# Fitting a helical minibinder to a phage minor tail protein domain

A surface that mixes aromatic, aliphatic and polar side chains poses two chemical problems at once: a binder must cover the oily patches without stranding polar groups away from water. The target here, a phage minor tail protein domain-containing protein from Vibrio, spreads such a surface across helices and loops.

Target sequence: MKYLKKDTVPIDGHQISIRQLSGLERFEFLEYLSSTEMPETLNFSRDDTPTEERELAYQRALQDSLRAWQKFNHLGQSRLVAYGLVDDELSDDIEERHKQVRQWFSDSSIKALHDAIAILSGMEMKVEKEDTTDWATDPEEGDESNVFMDPKP

The binder has 85 residues and meets the target with two helices.

Starting sequence: MSRKEKKELLAEFRMQLKQVEEALENFENILGWLEAEMAAMDDPDSPDGRMFERLRQKYLAGIDVLEEQRARLERGIAKLERELS

Here is the predicted structure of the unmutated complex.
């Protein structure tokens, strides 16, 4: 941790301390995601005659599937925060840190912290990087601009 | 189904479509990062490479499901809009 990047993130008027993940922590995070139970995959069989009842059943299953995938995404985001949050009240045990993070912060705060920690750790996708002609073709484009798709409100 | 019930279902479909589109954006962001990490990897058959491939397949599966759900919601919305017009 001595040589890891550090930063702060404003959350509801508080400055929350974060840091870069170590190489080991990045790997442990990815192992967590890889081992986390996969959400149920909704099988969309094509029916010859969809009824109103069948369409409604499909939409209920769709909603359940969406919730499961959103839960999976949220568990991953909060897990990254559990690794990268700097707070003396957090446990040394990653499983307890993960529970604490999910108790301490709203979903939107977890997303904001996750995005900042991912940037510090080099674990972010650069939105439209491949198609950004001005920045993608310029060898001096070192400035990723952390506001490329950041939801500001 | 009554006109009122169709309006309520339309609102529900529109909310679900927004949720699906947000999830797709999130998953595509993560998938892009995973693919960049894999492209920089020396040995894709190593334990690390196998882990990244499992993750890539997980997010691809989620994207496939979400894209199917988006398509179904768009058709359902269009149908209800026609019935209510």
């Amino acid at each position: 941790m001595k040589y890891l990047k550090k930063d702060t993130v404003p959350i509801d008027g508080h400055q929350i301390s974060i840091r870069q993940l170590s190489g080991l922590e990045r790997f442990e995070f990815l192992e967590y995601l890889s081992s986390t139970e996969m959400p149920e995959t909704l099988n969309f069989s094509r029916d010859d005659t969809p009824t109103e009842e069948r369409e409604l059943a499909y939409q209920r299953a769709l909603q359940d599937s969406l919730r499961a995938w959103q839960k999976f995404n949220h568990l991953g985001q909060s897990r990254l925060v559990a690794y990268g949050l700097v707070d003396d009240e957090l446990s040394d045990d990653i499983e307890e840190r993960h529970k604490q993070v999910r108790q301490w912060f709203s979903d939107s705060s977890i997303k904001a912290l996750h995005d900042a920690i991912a940037i510090l750790s080099g674990m972010e996708m650069k939105v439209e990087k491949e198609d950004t002609t001005d920045w993608a073709t310029d060898p001096e484009e070192g400035d990723e601009s952390n506001v490329f798709m950041d939801p500001k409100p | 189904m009554s006109r009122k019930e169709k309006k309520e279902l339309l609102a529900e479909f529109r909310m679900q479509l927004k949720q699906v589109e947000e999830a797709l954006e999130n998953f595509e962001n993560i998938l892009g990062w995973l693919e960049a990490e894999m492209a920089a990897m020396d040995d894709p058959d190593s334990p690390d490479g196998r882990m990244f491939e499992r993750l890539r397949q997980k997010y691809l599966a989620g994207i496939d499901v979400l894209e199917e759900q988006r398509a179904r919601l768009e058709r359902g919305i269009a149908k209800l809009e026609r019935e209510l017009s």

All structures and binding effects described here are computed, and however plausible, none has been measured. Each step mutates the binder and compares the result with the baseline, the best design so far. Mutations carry forward only when they establish a new baseline.

## Phe13His/Gly32Ser

On helix 1, Phe13 grazes the target's Gln59 and Gly32 its Met125. The binder with Phe13His/Gly32Ser is predicted to match the baseline. Histidine stays just as marginal, and serine finds no lasting partner, so probably little is at stake in either contact.

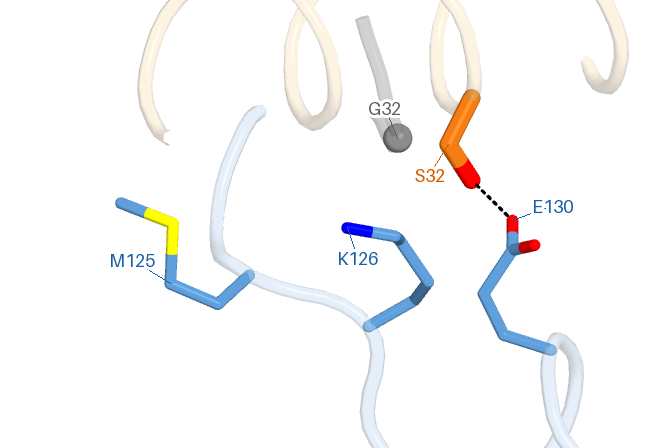
Gly32Ser near target Met125, Lys126 and Glu130, with the old side chain gray, the new orange and the target's residues blue. Dashes in these pictures mark polar contacts in a single prediction; the text counts only contacts that most of the models share.

## Glu12Arg/Val65Phe

Glu12 on helix 1 brushes target Gln63, while Val65 on helix 2 rests against target Thr41. Carrying Glu12Arg/Val65Phe, the binder is expected to attach far more firmly, and this becomes the baseline.

Arg12 makes no steady contact, whereas Phe65 keeps target Thr41 and adds Leu42 and Trp69. The binder also shifts, and its Asn29 gains a hydrogen bond to the backbone of target Lys126. Longer reach into a hydrophobic patch is the likely benefit, although neither mutation is tested alone.

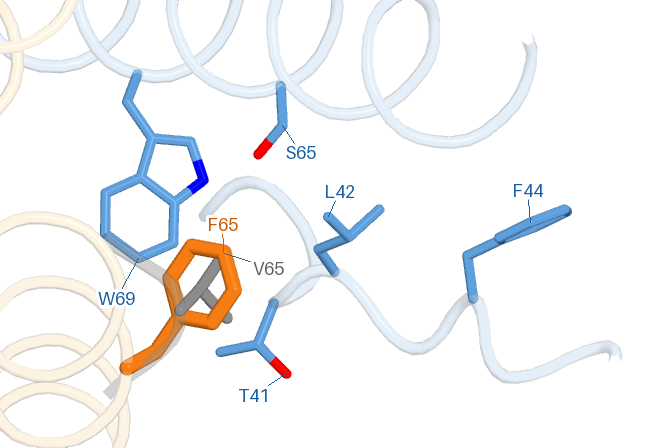
Val65Phe among target Thr41, Leu42 and Trp69.

## Asn26Leu/Lys58Thr

Asn26 on helix 1 hydrogen-bonds to target Asn73, and Lys58 on helix 2 lies against target Met38. In predicted binding, Asn26Leu/Lys58Thr makes the binder inferior to the baseline. Thr58 retains Met38, while Leu26 touches target Asn73 and Gln77 but cannot hydrogen-bond to them. Covering amides with hydrocarbon may be the cost, though threonine could contribute.

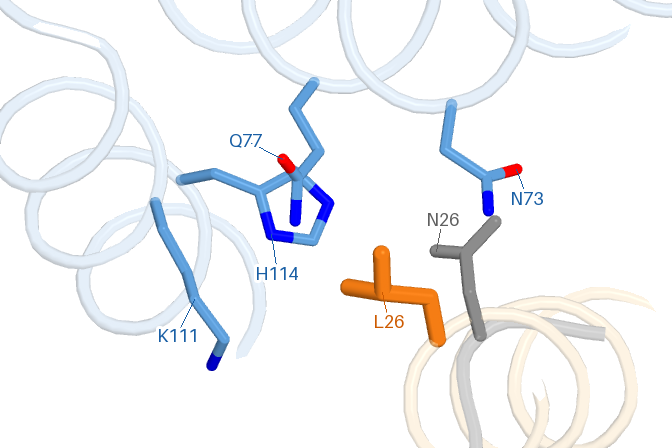
Asn26Leu beside target Asn73 and Gln77.

## Glu28Pro

Glu28 on helix 1 leans on target Lys126. The Glu28Pro variant is essentially unchanged in modelled binding. Proline only skims that lysine and usually strains a helix, but a new salt bridge from binder Glu25 to target Lys111 may compensate.

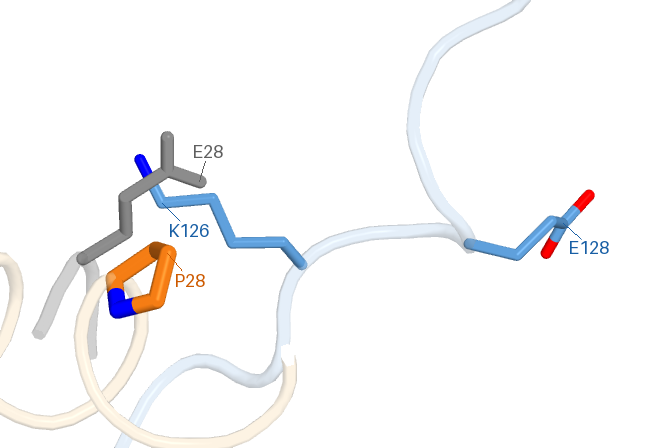
Glu28Pro near target Lys126 and Glu128.

## Ala23Gly/Lys58Phe

Ala23 on helix 1 scarcely reaches target Asn73, and Lys58 contacts target Met38. With Ala23Gly/Lys58Phe, the complex is predicted to form about as readily. Phe58 adds target Trp69, but binder Phe27 and Tyr59 lose Met38, suggesting that packing is merely redistributed.

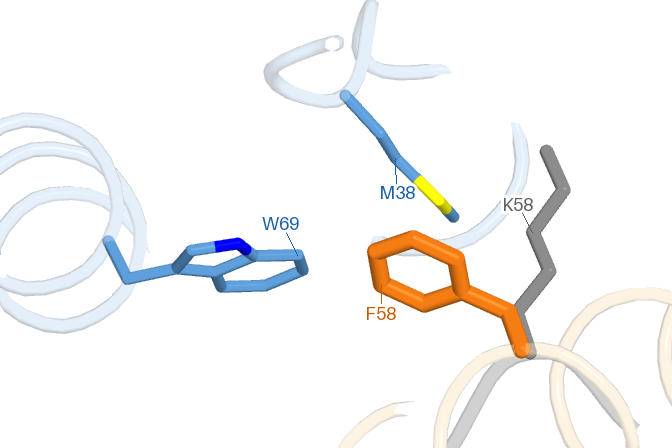
Lys58Phe with target Met38 and Trp69.

## Trp33Phe/Glu37Arg

Trp33 on helix 1 nestles among target Phe29, Ala118, Met123 and Met125 and hydrogen-bonds to the loop backbone. Nearby, Glu37 forms a salt bridge with target Arg26 and touches Leu30. The binder with Trp33Phe/Glu37Arg is predicted to underperform the baseline.

Phe33 reaches target Leu30 and Met123 but lacks the indole's hydrogen-bond donor. Arg37 meets target Phe27 and puts positive charge beside Arg26. Either the smaller ring or the repulsion could explain the loss.

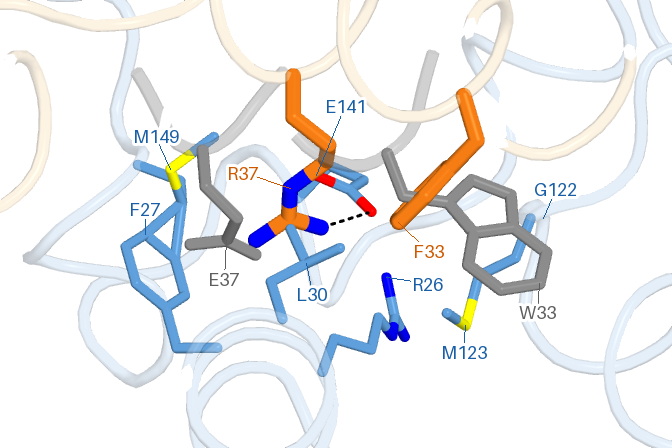
Trp33Phe/Glu37Arg among target Arg26, Phe27, Leu30 and Met123.

## Ala23Arg/Glu37Ala

Ala23 has only glancing contact with target Asn73, whereas Glu37 pairs with target Arg26. Carrying Ala23Arg/Glu37Ala, the binder is expected to attach less firmly. Arg23 gains target Trp69, Gln70 and a hydrogen bond to the Leu66 backbone, but Ala37 forfeits the salt bridge and most contact with target Leu30. Both variants lacking Glu37 fare worse, which implicates it without isolating it.

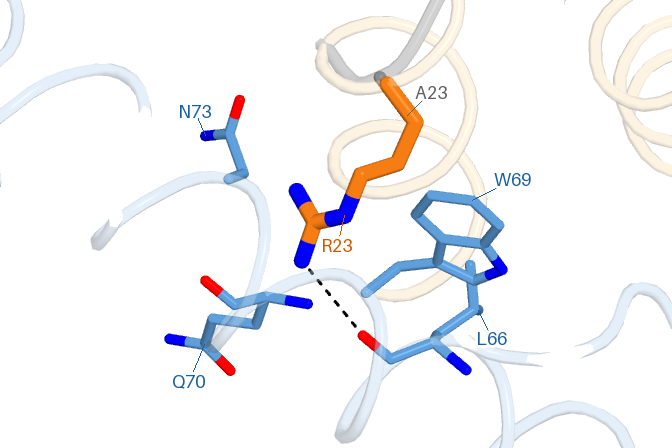
Ala23Arg beside target Leu66, Trp69 and Gln70.

## Gly62Trp

Gly62 on helix 2 just reaches target Trp69. In computed binding, Gly62Trp leaves the binder on par with the baseline. The indole spreads over the target loop from Met38 to Thr41, along with Ser65 and Trp69. However, the binder shifts and its Gln16, Asn26 and Phe27 lose contacts, perhaps cancelling the gain.

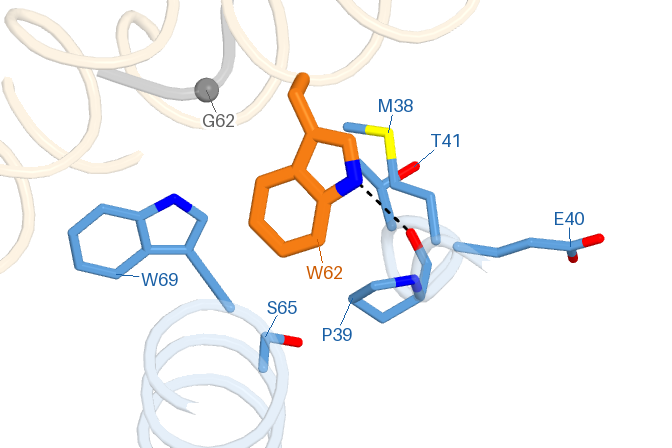
Gly62Trp with target Met38, Pro39, Thr41 and Trp69.

## Arg72Met

Arg72 on helix 2 hydrogen-bonds to target Tyr58. The Arg72Met variant is impaired in predicted binding. Methionine lies against target Arg46 and Tyr58 without that bond, and distant binder Asn29 loses its bond to target Lys126. The contacts do not settle whether the cost is local or remote.

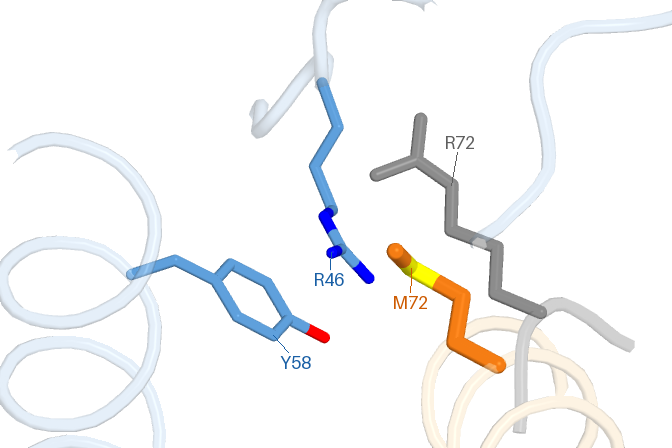
Arg72Met beside target Arg46 and Tyr58.

## Leu55Phe/Phe65Tyr

On helix 2, Leu55 contacts target Leu33 and Ser34, and Phe65 covers target Thr41, Leu42 and Trp69. After Leu55Phe/Phe65Tyr, the complex is expected to form about as readily. Tyr65 keeps the same partners, while Phe55 touches only Ser34. Neither ring appears to add useful packing here.

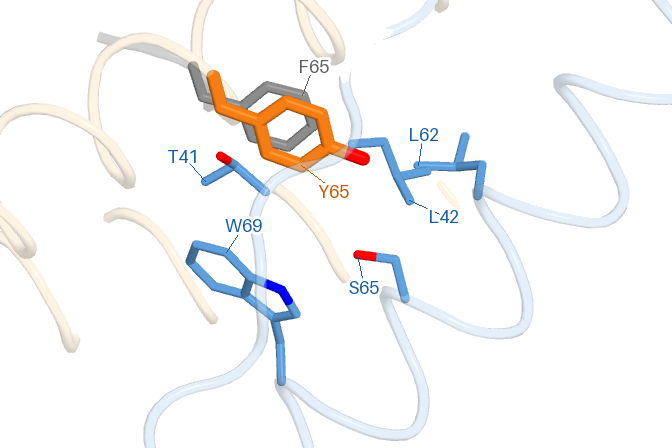
Phe65Tyr among target Thr41, Leu42 and Trp69.

## Phe27Ser

Phe27 on helix 1 presses against target Met38, Trp69 and Phe72. The binder with Phe27Ser is predicted to outbind the baseline, and replaces it.

Serine hardly touches Trp69, but binder Ala23 now settles against that ring, and binder Trp33 trades target Ala118 for Arg26 and Leu80. The phenylalanine may have crowded the interface: a side chain can have many neighbours and still fit poorly.

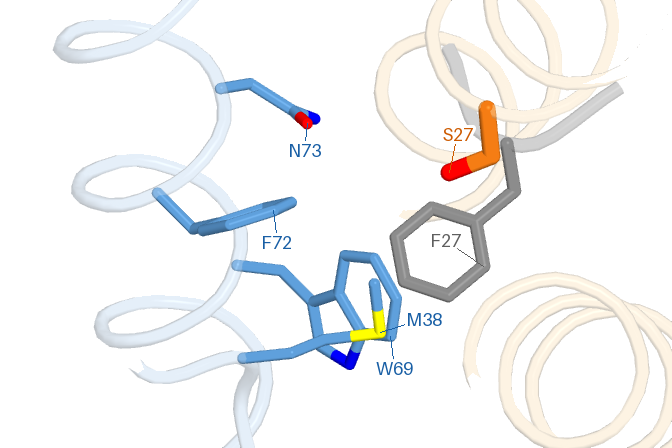
Phe27Ser near target Met38, Trp69 and Phe72.

## Gln69Ile

Gln69 on helix 2 hydrogen-bonds to target Tyr58 and contacts Leu62. Carrying Gln69Ile, the binder is expected to attach with similar firmness. Isoleucine keeps Leu62 and adds target Phe44, apparently exchanging a polar bond for packing of comparable worth.

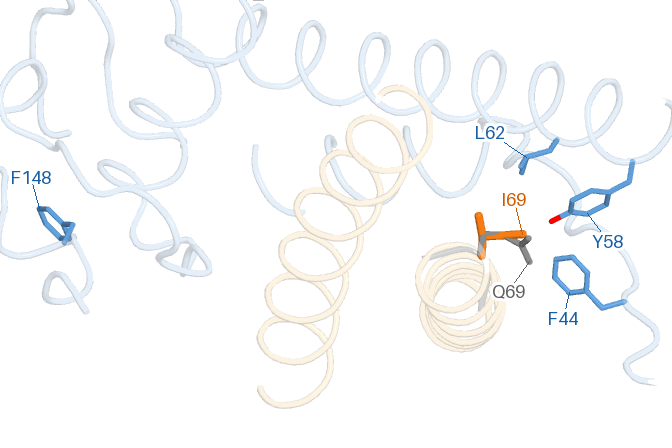
Gln69Ile among target Phe44, Tyr58 and Leu62.

## Arg72Thr

In this baseline, Arg72 simply rests on target Tyr58. In modelled binding, Arg72Thr puts the binder level with the baseline. Threonine touches target Arg46 and Tyr58, as methionine did, so these contacts do not explain the different outcomes. Arginine itself seems dispensable in this background.

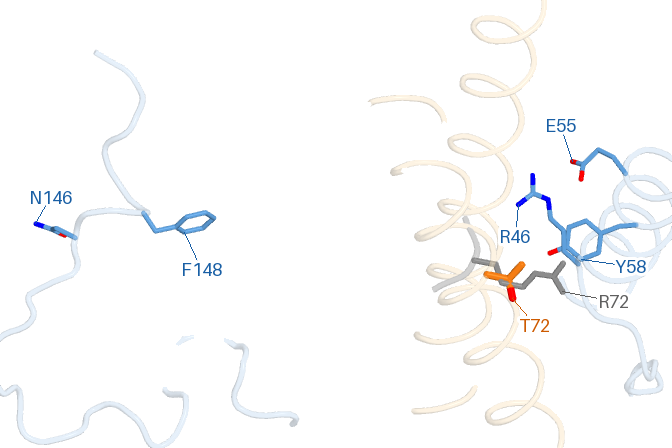
Arg72Thr near target Arg46, Glu55 and Tyr58.

## Leu9Tyr

Leu9, early in helix 1, has no stable target partner in this baseline. Predicted binding of the Leu9Tyr variant is about unchanged. Tyrosine merely brushes target Leu56, probably burying too little surface to matter.

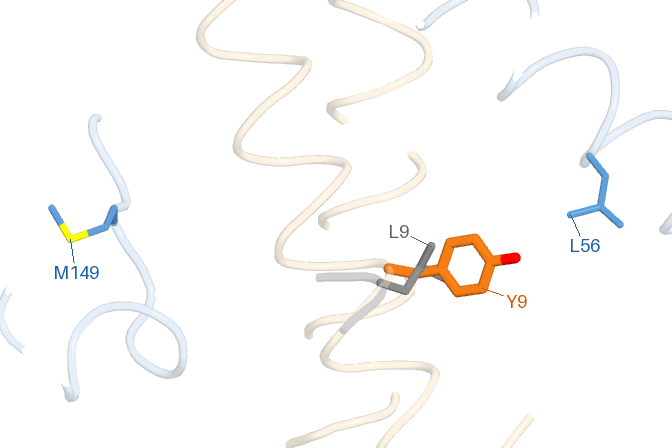
Leu9Tyr near target Leu56 and Met149.

## Glu21Phe

Glu21 on helix 1 sits near another negative charge, target Asp134. With Glu21Phe, the complex is predicted to form about as readily. The like-charge pairing disappears, but the ring only grazes target Glu128 and Thr132. Water may already screen the original repulsion.

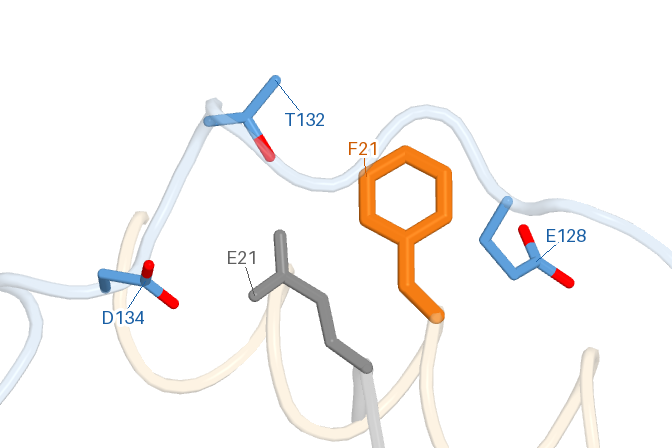
Glu21Phe with target Glu128, Thr132 and Asp134.

## Leu55Phe/Tyr59Leu

Leu55 touches target Leu33 and Ser34, while Tyr59, a turn along helix 2, covers target Met38 and Phe72. The binder with Leu55Phe/Tyr59Leu is computed to outbind the baseline, and both mutations carry forward.

The binder repositions, with Phe55 spanning all of those target residues and Leu59 retaining Met38. Phe55 brought no gain earlier, alongside Tyr59, so the smaller leucine plausibly makes room for its ring. That earlier variant also differed at positions 27 and 65, however, and Tyr59Leu is not tested alone.

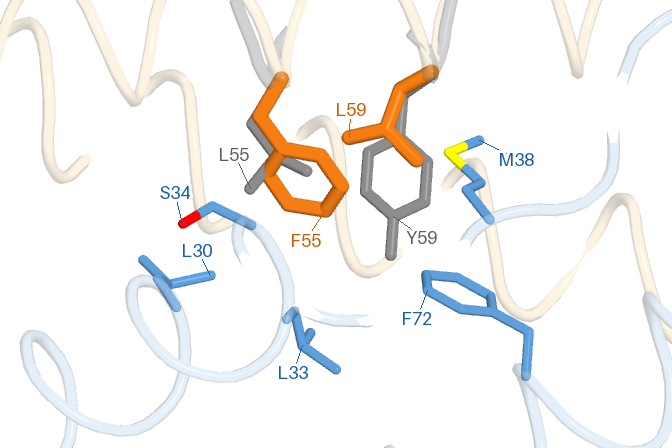
Leu55Phe/Tyr59Leu against target Leu33, Ser34, Met38 and Phe72.

## Lys58Leu

Lys58 now only skims target Met38. Carrying Lys58Leu, the binder is expected to attach about as firmly. Leucine makes fuller contact with Met38 as the binder shifts, but as with phenylalanine, extra hydrophobic contact here seems to offer little.

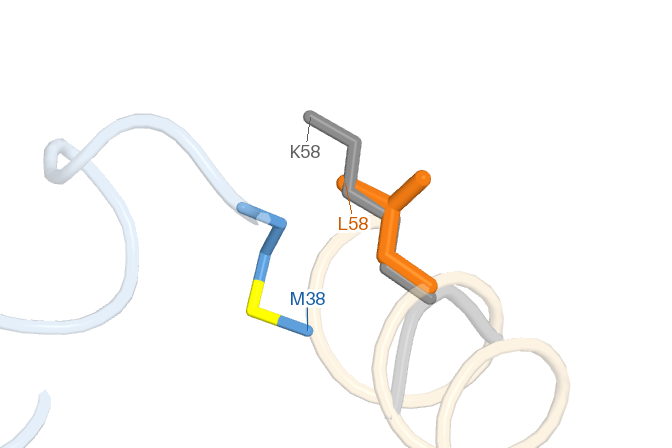
Lys58Leu beside target Met38.

## Arg70Val

Arg70 on helix 2 makes no persistent contact with the target. In predicted binding, Arg70Val leaves the binder on par with the baseline. Although the pose moves, valine finds no partner either, consistent with a position outside the interface.

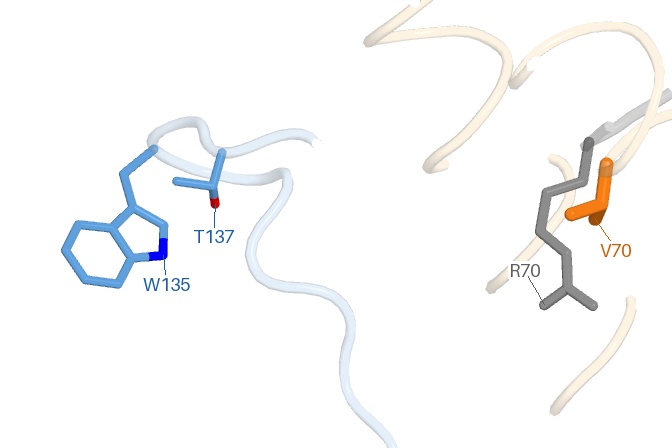
Arg70Val with target Trp135 and Thr137.

## Phe65Lys/Arg72Glu

Phe65 lies on target Thr41, Leu42 and Ser65, and Arg72 on target Tyr58. The Phe65Lys/Arg72Glu variant is essentially unchanged in computed binding. In a shifted pose, Lys65 keeps Thr41 and Leu42 and hydrogen-bonds to the latter's backbone, while Glu72 hydrogen-bonds to Tyr58. Reach may thus matter more than aromaticity at binder position 65, though the mutations could offset each other.

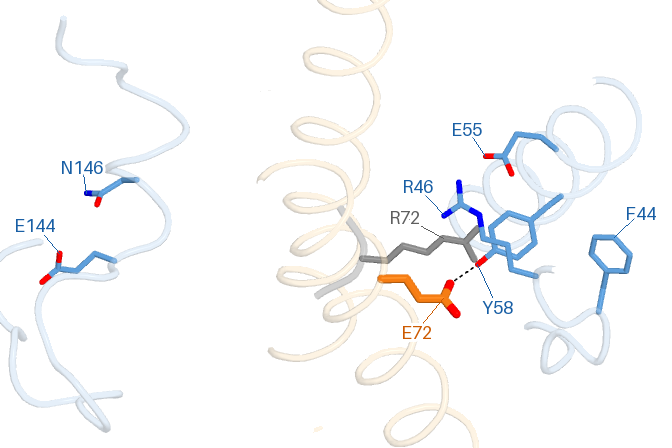
Arg72Glu near target Arg46, Glu55 and Tyr58.

## The best design and what the target favors

The best design carries Glu12Arg/Phe27Ser/Leu55Phe/Tyr59Leu/Val65Phe. It is predicted to bind far better than the start, and its interface is modelled with confidence.

Final sequence: MSRKEKKELLARFRMQLKQVEEALENSENILGWLEAEMAAMDDPDSPDGRMFERFRQKLLAGIDFLEEQRARLERGIAKLERELS

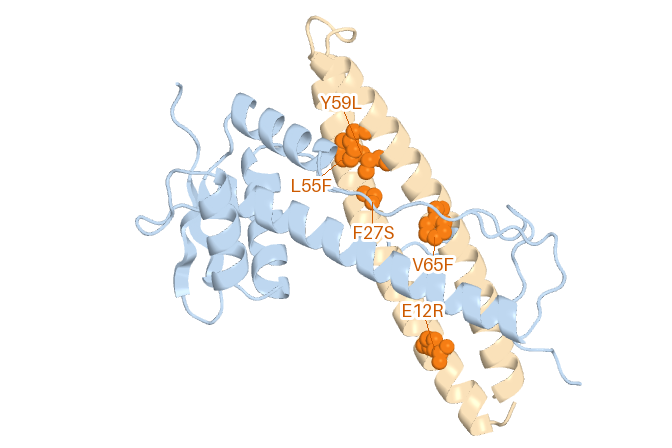
The final complex, with the target pale blue, the binder pale orange and side chains that differ from the start as orange spheres.

On binder helix 2, the predictions favor phenylalanine at 55 paired with leucine at 59, covering target Leu33, Met38 and Phe72. They also favor a side chain at 65 long enough to reach target Leu42: phenylalanine serves, and tyrosine and lysine are tolerated in the combinations tried.

On helix 1, they favor a small residue such as serine at 27, near target Trp69. They also support keeping Asn26 for hydrogen bonding to target Asn73, Trp33 against the target's Met123 to Met125 loop, and Glu37 near target Arg26 and Leu30, although this evidence comes from paired mutations.

The changes to avoid, by these predictions, are a bulky ring at 27, methionine at 72 and, less certainly, leucine at 26, a smaller ring at 33 or loss of the acid at 37. Added hydrophobic bulk at 21, 58 or 62 brings no expected gain. This target appears to reward side chains that fit together over its hydrophobic patches while leaving its polar groups with partners.